Side-chain substitutions in a nanobody directed at an antitoxin domain

The target is the antitoxin Xre/MbcA/ParS toxin-binding domain-containing protein from uncultured Jannaschia sp.

Target sequence: MNRKANDRSKSVVDADGRVTRPAAIHVISKAARRIARAWSLTPDEAARLLDVPDVVWARIAAGSYAEPFEAGQGKRAGLLVALYEDGHRAFEGPLATTWVMRPNTGPDFGGRRPVDLMLDDGIEGMRIVLAHLQYIWYGK

Starting nanobody (VHH) sequence: QLQLVESGGGLVQAGGSMRLSCAASRNLILYEVGWHRQAPGKQRELVAKIFDTDPDYADSVKGRFTISRDNTKNTVYLQMNSLKVEDTAVYYCAADYLFADVTYWGQGTQVTVSS

Structure prediction before any mutation:
């Protein structure tokens, strides 16, 4: 079959939830780099948030990564984009990007930085932080 | 929740051109965005779609229509050239999120091509 099998499909993930389309891999990698830069993440923090090995993060950061993402990695990337966008909706000025590193005394954070909750609890931590941002946004 | 608003429709003579815009309430980085149309008495059909920079077109509009996006404005465009009377329809913007079975739709904008 000579057609590019994955270019005409609406499915971005395969049956196991893996991200195998080159365009989707590119988009996820670009989003992750932009967010890591905006939030001033260390390479270790970025790797852990996306749940990739350090060497894989180095390739993503360099713009040379072209391998599939596992289902959990794709989901984390989607959550990171949502967190980035909703941070800009919830906060103004420099806080729109610095909020993630500022210790938070709220019930879910207990004095931790929001990024620490995400690092500690993974996808569930990211969902908790996202709900917090949405509460701020909707409560206005 | 993503909101989409179409604009740019109206009346145009056959052979003319028109540009539709679809403005989104949040960034579209992880969305496949498309234009659909529904002519009177017909089923809604896909016209064009784009993911990242990779467009795809219905055969009936290839070479005449161009879909594009501007991520800094959260906007997707449909440039329609060499318009024909059969292009008359309500045009809808739709966005499919990469990681969920959810499609967001705009309210539609009328395009009428007169002979």
């Amino acid at each position: 079959m000579n057609r590019k099998a994955n270019d005409r499909s609406k499915s971005v993930v395969d049956a196991d939830g893996r991200v195998t389309r080159p365009a989707a891999i590119h988009v996820i990698s670009k989003a992750a780099r932009r967010i890591a830069r905006a939030w001033s993440l260390t390479p270790d923090e970025a790797a852990r948030l996306l749940d990739v090995p350090d060497v894989v993060w180095a390739r993503i950061a360099a713009g040379s990564y072209a391998e599939p993402f596992e289902a959990g990695q794709g989901k984390r990337a989607g959550l990171l984009v949502a967190l980035y966008e909703d941070g800009h909706r919830a906060f103004e000025g420099p806080l729109a990007t610095t909020w993630v590193m500022r210790p938070n005394t709220g019930p879910d954070f207990g004095g931790r930085r929001p990024v620490d909750l995400m690092l500690d609890d993974g996808i569930e931590g990211m969902r908790i932080v996202l709900a917090h941002l949405q509460y701020i946004w909707y409560g206005k | 929740q993503l909101q989409l608003v179409e604009s740019g429709g109206g009346l145009v003579q056959a052979g003319g051109s028109m540009r539709l815009s679809c403005a989104a309430s949040r960034n579209l980085i992880l969305y496949e965005v498309g234009w659909h149309r529904q002519a009177p008495g017909k089923q809604r059909e896909l016209v064009a779609k784009i993911f990242d920079t990779d467009p795809d077109y219905a055969d009936s509009v290839k070479g005449r229509f161009t879909i594009s996006r501007d991520n800094t404005k959260n906007t997707v465009y449909l440039q329609m050239n060499s318009l024909k009377v059969e292009d008359t329809a309500v045009y809808y913007c739709a966005a499919d999120y990469l990681f969920a079975d959810v499609t967001y739709w705009g309210q539609g904008t009328q395009v009428t091509v007169s002979s």

All structures and binding effects described here are computed predictions, and none is an experimental measurement.

1. Changing the binder's leucine 98 to tyrosine, in CDR3, is predicted to be harmful relative to the starting design. The substitution exchanges a branched aliphatic side chain for a larger aromatic one with a hydroxyl group. Neither design can be placed reliably on the target, so contacts cannot explain the difference. Leucine stays.

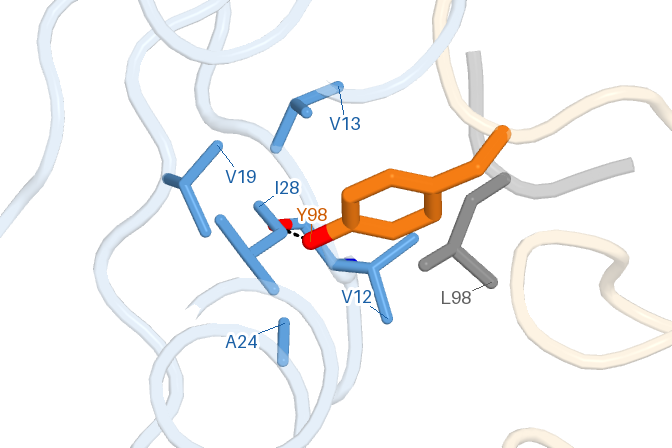
Leucine 98 to tyrosine, with the old side chain in gray, the new one in orange, and target residues Val12, Val13, Val19, Ala24 and Ile28 in blue. These views use one predicted model apiece and draw its polar contacts as dashes; the description keeps to bonds found in a majority of the models.

2. Predicted binding is reduced when the starting design takes the CDR2 substitution phenylalanine 51 to tryptophan. An indole needs more room than a phenyl ring, but the binding geometry is uncertain with either, and no particular clash can be blamed. The starting sequence remains the best design so far.

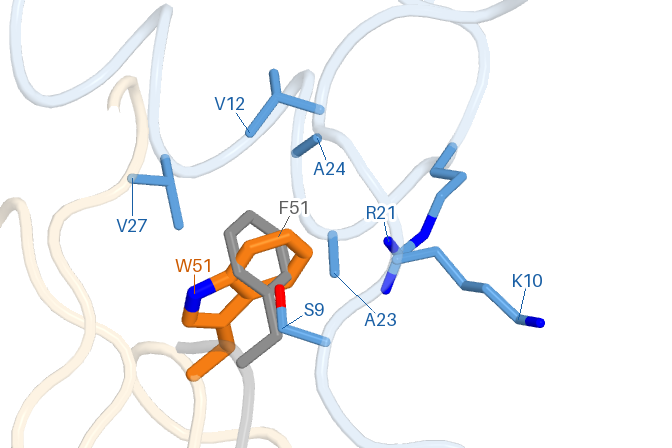
Phenylalanine 51 to tryptophan, with target residues including Val12, Arg21, Ala23, Ala24 and Val27.

3. Aspartate 54 to glutamate, in the binder's CDR2, is predicted to be beneficial. The complex now has a defined arrangement, in which Glu54 forms a salt bridge with target Arg21 and rests against target Ala23. The charge is the same, so the extra methylene may let the carboxylate meet the arginine more comfortably, although there is no reliable earlier geometry for comparison. Glu54 is carried forward.

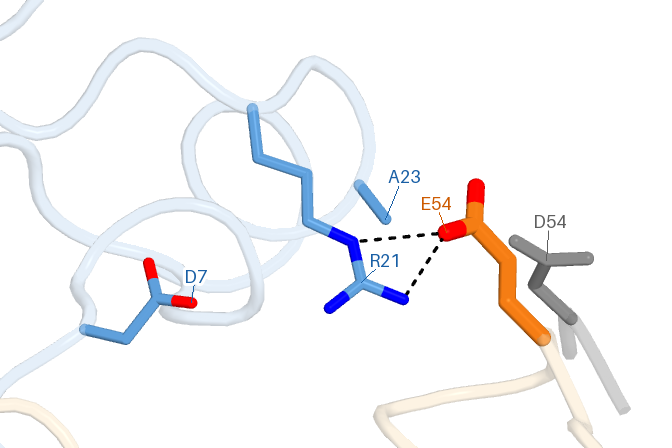
Aspartate 54 to glutamate, with target residues Asp7, Arg21 and Ala23.

4. In the design carrying Glu54, phenylalanine 51 to tyrosine is predicted to be strongly deleterious. Binder Phe51 lies against target Val12, Arg21, Ala23 and Ala24, whereas the tyrosine variant has no dependable placement. The only addition is a hydroxyl group, which suggests that this largely nonpolar patch lacks either the room or a hydrogen-bonding partner for it. Phenylalanine is retained.

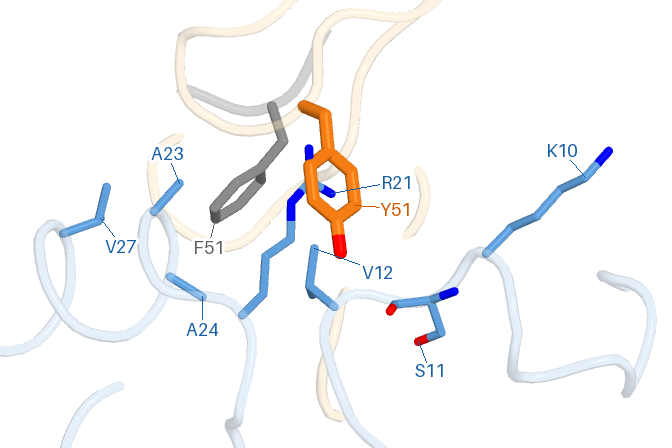
Phenylalanine 51 to tyrosine, overlaid on the earlier design's pose, with target residues including Val12, Arg21, Ala23 and Ala24.

5. The predicted effect of tyrosine 104 to tryptophan, at the end of the binder's CDR3, is negative. Tyr104 has no persistent contact with the target, yet its replacement leaves the arrangement of the complex uncertain. Direct contacts do not explain this, though an effect on the shape of the loop is possible. The substitution is dropped.

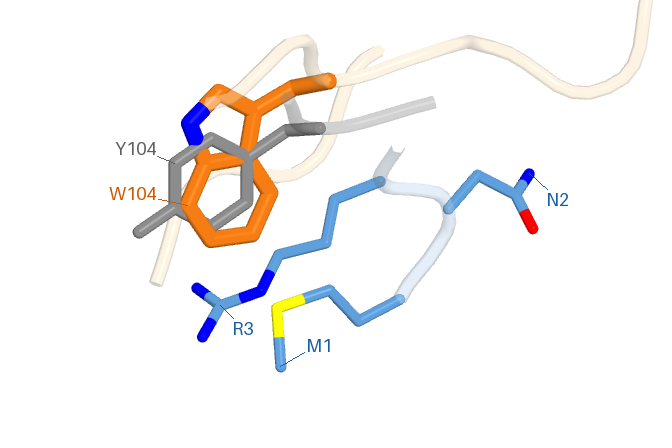
Tyrosine 104 to tryptophan, with target residues Met1, Asn2 and Arg3.

6. Phenylalanine 51 to tryptophan, now made in the binder with Glu54, is predicted to be very harmful. The phenyl ring's fit against target Val12, Arg21, Ala23 and Ala24 gives way to a poorly defined complex. Together with the tyrosine variant, this points to a site that accommodates a plain phenyl ring more readily than a larger aromatic group. Phe51 stays in the binder.

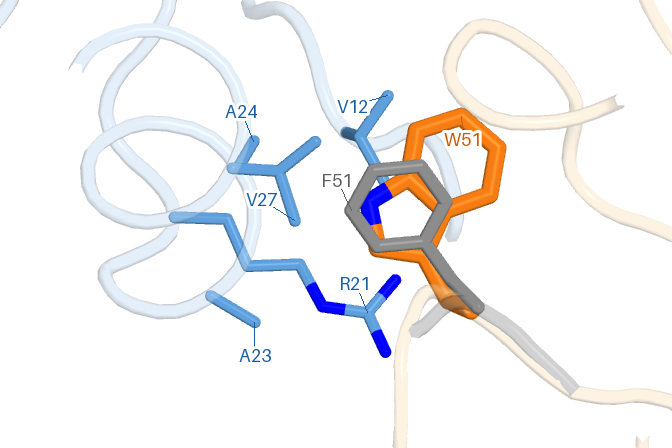
Phenylalanine 51 to tryptophan, overlaid on the earlier design's pose, with target residues Val12, Arg21, Ala23, Ala24 and Val27.

7. Predicted binding is improved by aspartate 52 to tyrosine, in the binder's CDR2. The aspartate touches only target Val27. The tyrosine keeps that contact, extends across target Ala23 and His26, and forms a hydrogen bond with the histidine. A ring probably suits this helical surface better than a carboxylate, which is costly to strip of water beside a valine. The best design so far now carries Tyr52 and Glu54.

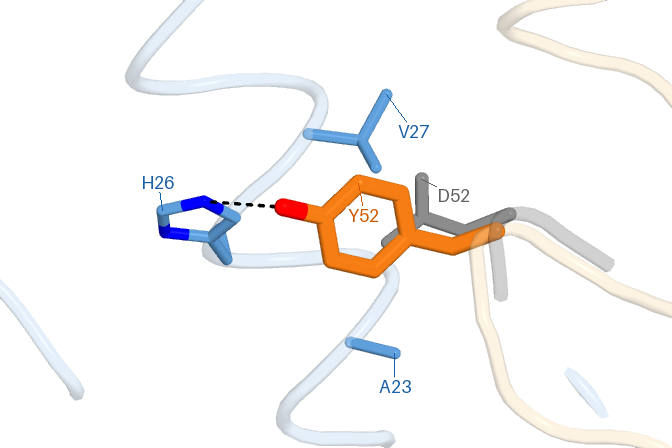
Aspartate 52 to tyrosine, with target residues Ala23, His26 and Val27.

8. Aspartate 96 to asparagine and leucine 98 to tyrosine, made together in the binder's CDR3, are predicted to be strongly deleterious. Beforehand, Asp96 only grazes target Ser9 and Leu98 sits against target Val12. Afterwards, the binder cannot be positioned with confidence. One substitution removes a charge and the other adds bulk. Tyrosine 98 is unfavorable alone in variant 1, but the shares of this larger loss cannot be assigned. Neither is kept.

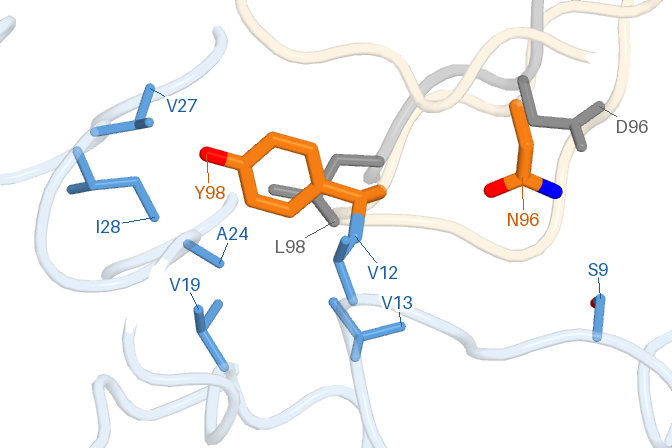
Aspartate 96 to asparagine and leucine 98 to tyrosine, with target residues including Ser9, Val12, Val13 and Ile28.

9. Lysine 49 to threonine, in the binder's CDR2, has a large negative predicted effect. Lys49 makes only glancing contact with target Ser9, too little to explain why the variant lacks a well-defined binding mode. Threonine is short, branched and uncharged, so the loss may reflect a change in local electrostatics or in support for the loop. Lysine is retained.

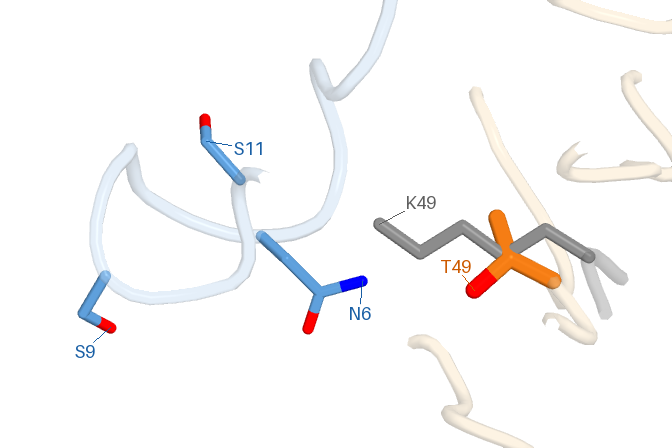
Lysine 49 to threonine, with target residues Asn6, Ser9 and Ser11.

10. The pairing of alanine 100 to glutamate with valine 102 to histidine, both in the binder's CDR3, is predicted to be helpful. Neither position engages the target consistently before or after, and binder Phe99 even loses its contacts with target Ile28 and Gly78. The contacts therefore do not account for the gain. More polar side chains might suit the loop's surroundings, but neither substitution can be credited separately. Both are carried forward.

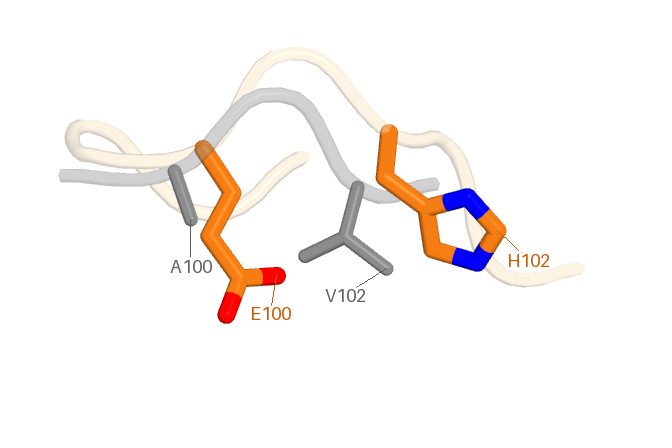
Alanine 100 to glutamate and valine 102 to histidine, with no target residue near enough to be drawn.

11. Predicted binding is greatly reduced by the binder substitution aspartate 96 to serine. Neither side chain has a lasting target contact in this background, and the changes appear elsewhere. Binder Asn27 loses a hydrogen bond and its packing with target Glu85, and binder Phe51 parts from target Val27, while binder Phe99 regains target Gly78. The aspartate may act indirectly, by shaping CDR3 and its relation to the other loops. It is kept.

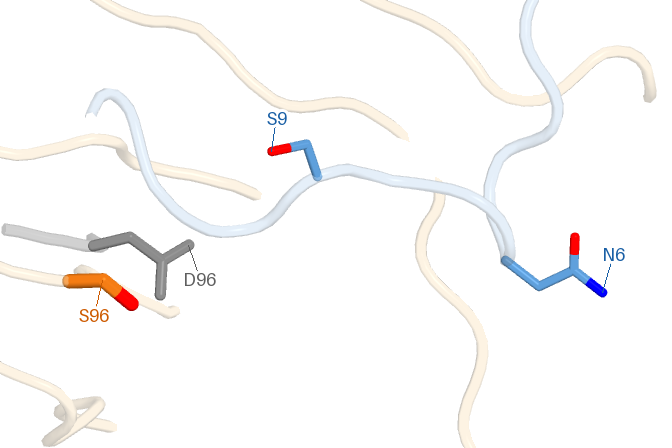
Aspartate 96 to serine, with target residues Asn6 and Ser9.

12. Combining tyrosine 52 to tryptophan in CDR2 with aspartate 96 to arginine in CDR3 is predicted to be very harmful. Binder Tyr52 covers target Ala23, His26 and Val27 and hydrogen bonds to the histidine, while binder Asp96 has no regular partner on the target. The variant yields no trustworthy arrangement. Replacing the phenol with an indole, reversing the charge, or both could be responsible. The pair is set aside.

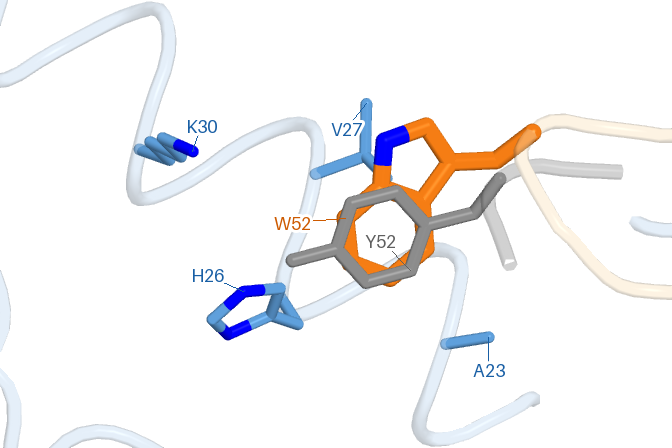
Tyrosine 52 to tryptophan, with target residues Ala23, His26, Val27 and Lys30.

13. For leucine 98 to arginine, in the binder's CDR3, the predicted effect is strongly negative. Leucine makes a hydrophobic contact with target Val12, and with arginine the binder's position becomes uncertain. A long, charged side chain is probably a poor match for a site that suits a compact hydrocarbon. The best design so far keeps Leu98.

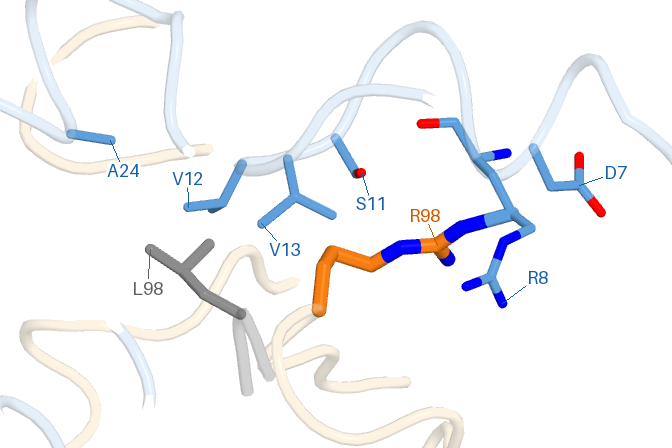
Leucine 98 to arginine, with target residues including Arg8, Val12, Val13 and Ala24.

14. Asparagine 27 to arginine, in the binder's CDR1, is predicted to be deleterious. Asn27 lies against target Glu85 and holds it through backbone and side-chain hydrogen bonds. Arginine still touches that glutamate but loses the hydrogen bonds and comes near the like charge of target Arg34. The binder shifts, and its Arg26 loses a salt bridge to target Glu85. New contacts, from binder Glu54 to target Arg21 and from binder Tyr97 to target Gly78, apparently do not make up for the disrupted polar network. Asparagine stays.

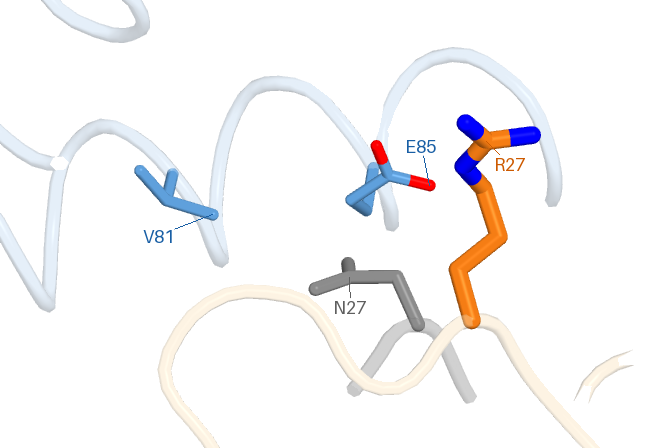
Asparagine 27 to arginine, with target residues Val81 and Glu85.

15. Changing the binder's leucine 98 to tryptophan is predicted to be harmful. The indole reaches beyond target Val12 to Val13 and Ile28, and binder Leu30 gains contact with target Val27. However, the binder moves: its Asn27 loses packing and a hydrogen bond with target Glu85, and its Phe51 leaves target Val27. The wider hydrophobic contact seems to come at the expense of the fit in other loops, and leucine is retained.

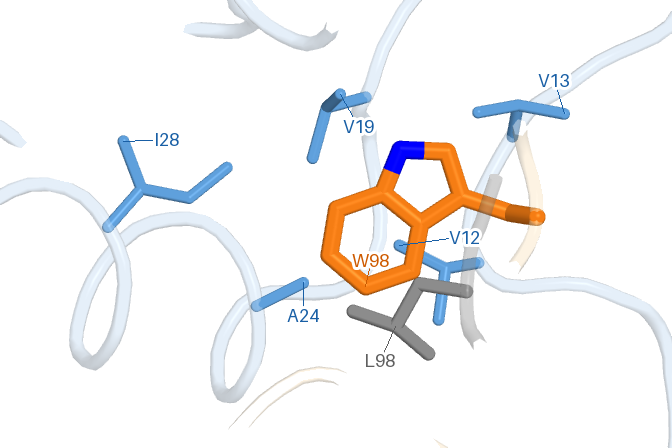
Leucine 98 to tryptophan, with target residues Val12, Val13, Val19, Ala24 and Ile28.

16. With isoleucine 29 to tyrosine in CDR1 and aspartate 96 to glycine in CDR3, predicted binding is sharply reduced. Binder Ile29 only brushes target Val27, whereas tyrosine lies against target Val27 and Ala31 and hydrogen bonds to the valine's backbone. Position 96 has no sustained target contact either way. The binder shifts, gaining hydrogen bonds from its Lys49 to target Ser11 and from its Tyr97 to target Gly78. It loses the backbone hydrogen bonds from its Ser25 to target Arg89 and from its Asn27 to target Glu85. Loosening of CDR1 may outweigh the gains, though either substitution could cause it. Neither is kept.

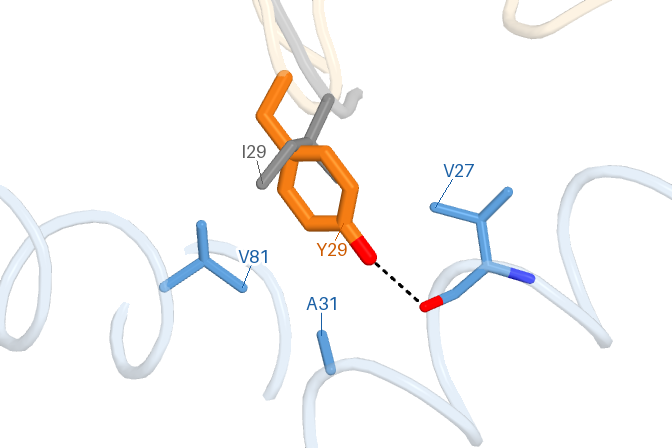
Isoleucine 29 to tyrosine, with target residues Val27, Ala31 and Val81.

17. Returning the binder's glutamate 54 to aspartate has a negative predicted effect. Both side chains form the salt bridge with target Arg21, and the variant adds a contact between binder Phe99 and target Gly78, so no missing interaction explains the result. As in variant 3, the longer side chain may make the ion pair with better geometry. Glutamate is kept.

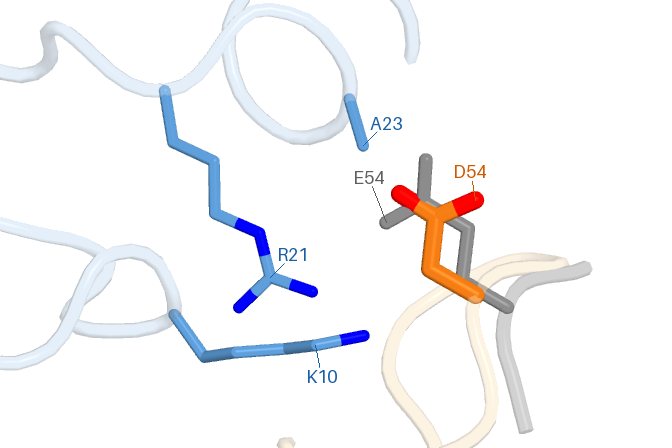
Glutamate 54 to aspartate, with target residues Lys10, Arg21 and Ala23.

The best design overall is variant 10, which carries aspartate 52 to tyrosine, aspartate 54 to glutamate, alanine 100 to glutamate and valine 102 to histidine. Its predicted binding is greatly improved over that of the starting design, and its interface is modelled with moderate confidence.

Final nanobody sequence: QLQLVESGGGLVQAGGSMRLSCAASRNLILYEVGWHRQAPGKQRELVAKIFYTEPDYADSVKGRFTISRDNTKNTVYLQMNSLKVEDTAVYYCAADYLFEDHTYWGQGTQVTVSS

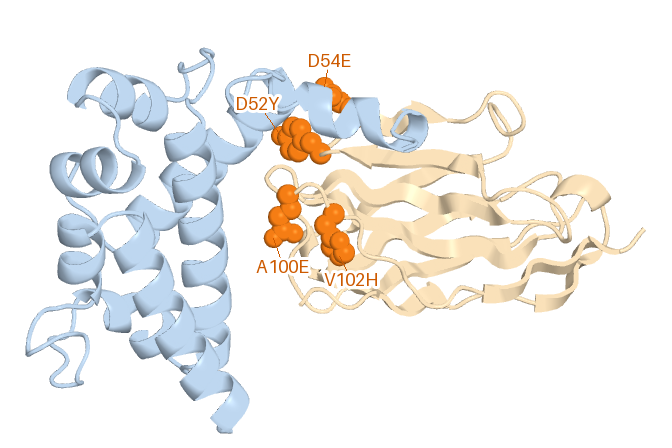
The whole final complex, with the target in pale blue, the binder in pale orange and the side chains that differ from the start as orange spheres.

Against this target, the predictions favor closely fitted hydrophobic contacts supported by charged and polar ones. In CDR2, phenylalanine at 51 suits target Arg21, Ala23, Ala24 and Val27, and tyrosine at 52 covers the adjoining surface while hydrogen bonding to target His26. Leucine at binder position 98 suits target Val12. Further packing, not tested by substitution, comes from binder Leu30 on target Val81 and binder Phe99 on target Val19 and Gly74.

Acidic binder residues meet the target's arginines: Glu32 and Glu54 pair with target Arg21, with glutamate preferred to aspartate at 54, and binder Asp56 pairs with target Arg8. In CDR1, Arg26 forms salt bridges with target Glu85 and Asp86, the neutral Asn27 hydrogen bonds to target Glu85, and Ser25 makes a backbone hydrogen bond to target Arg89. The predictions also favor keeping binder Lys49, which finally lies against target Arg8, along with the binder's Asp96, Tyr104 and the Glu100 and His102 pair, whose value direct contacts do not explain.

The predictions argue against larger rings at binder position 51, bulkier or positively charged side chains at 98, arginine at 27, threonine at 49 and loss of the aspartate at 96. They also disfavor new contacts that come with a shift of the binder and weaken the modelled hold of CDR1 on target Glu85.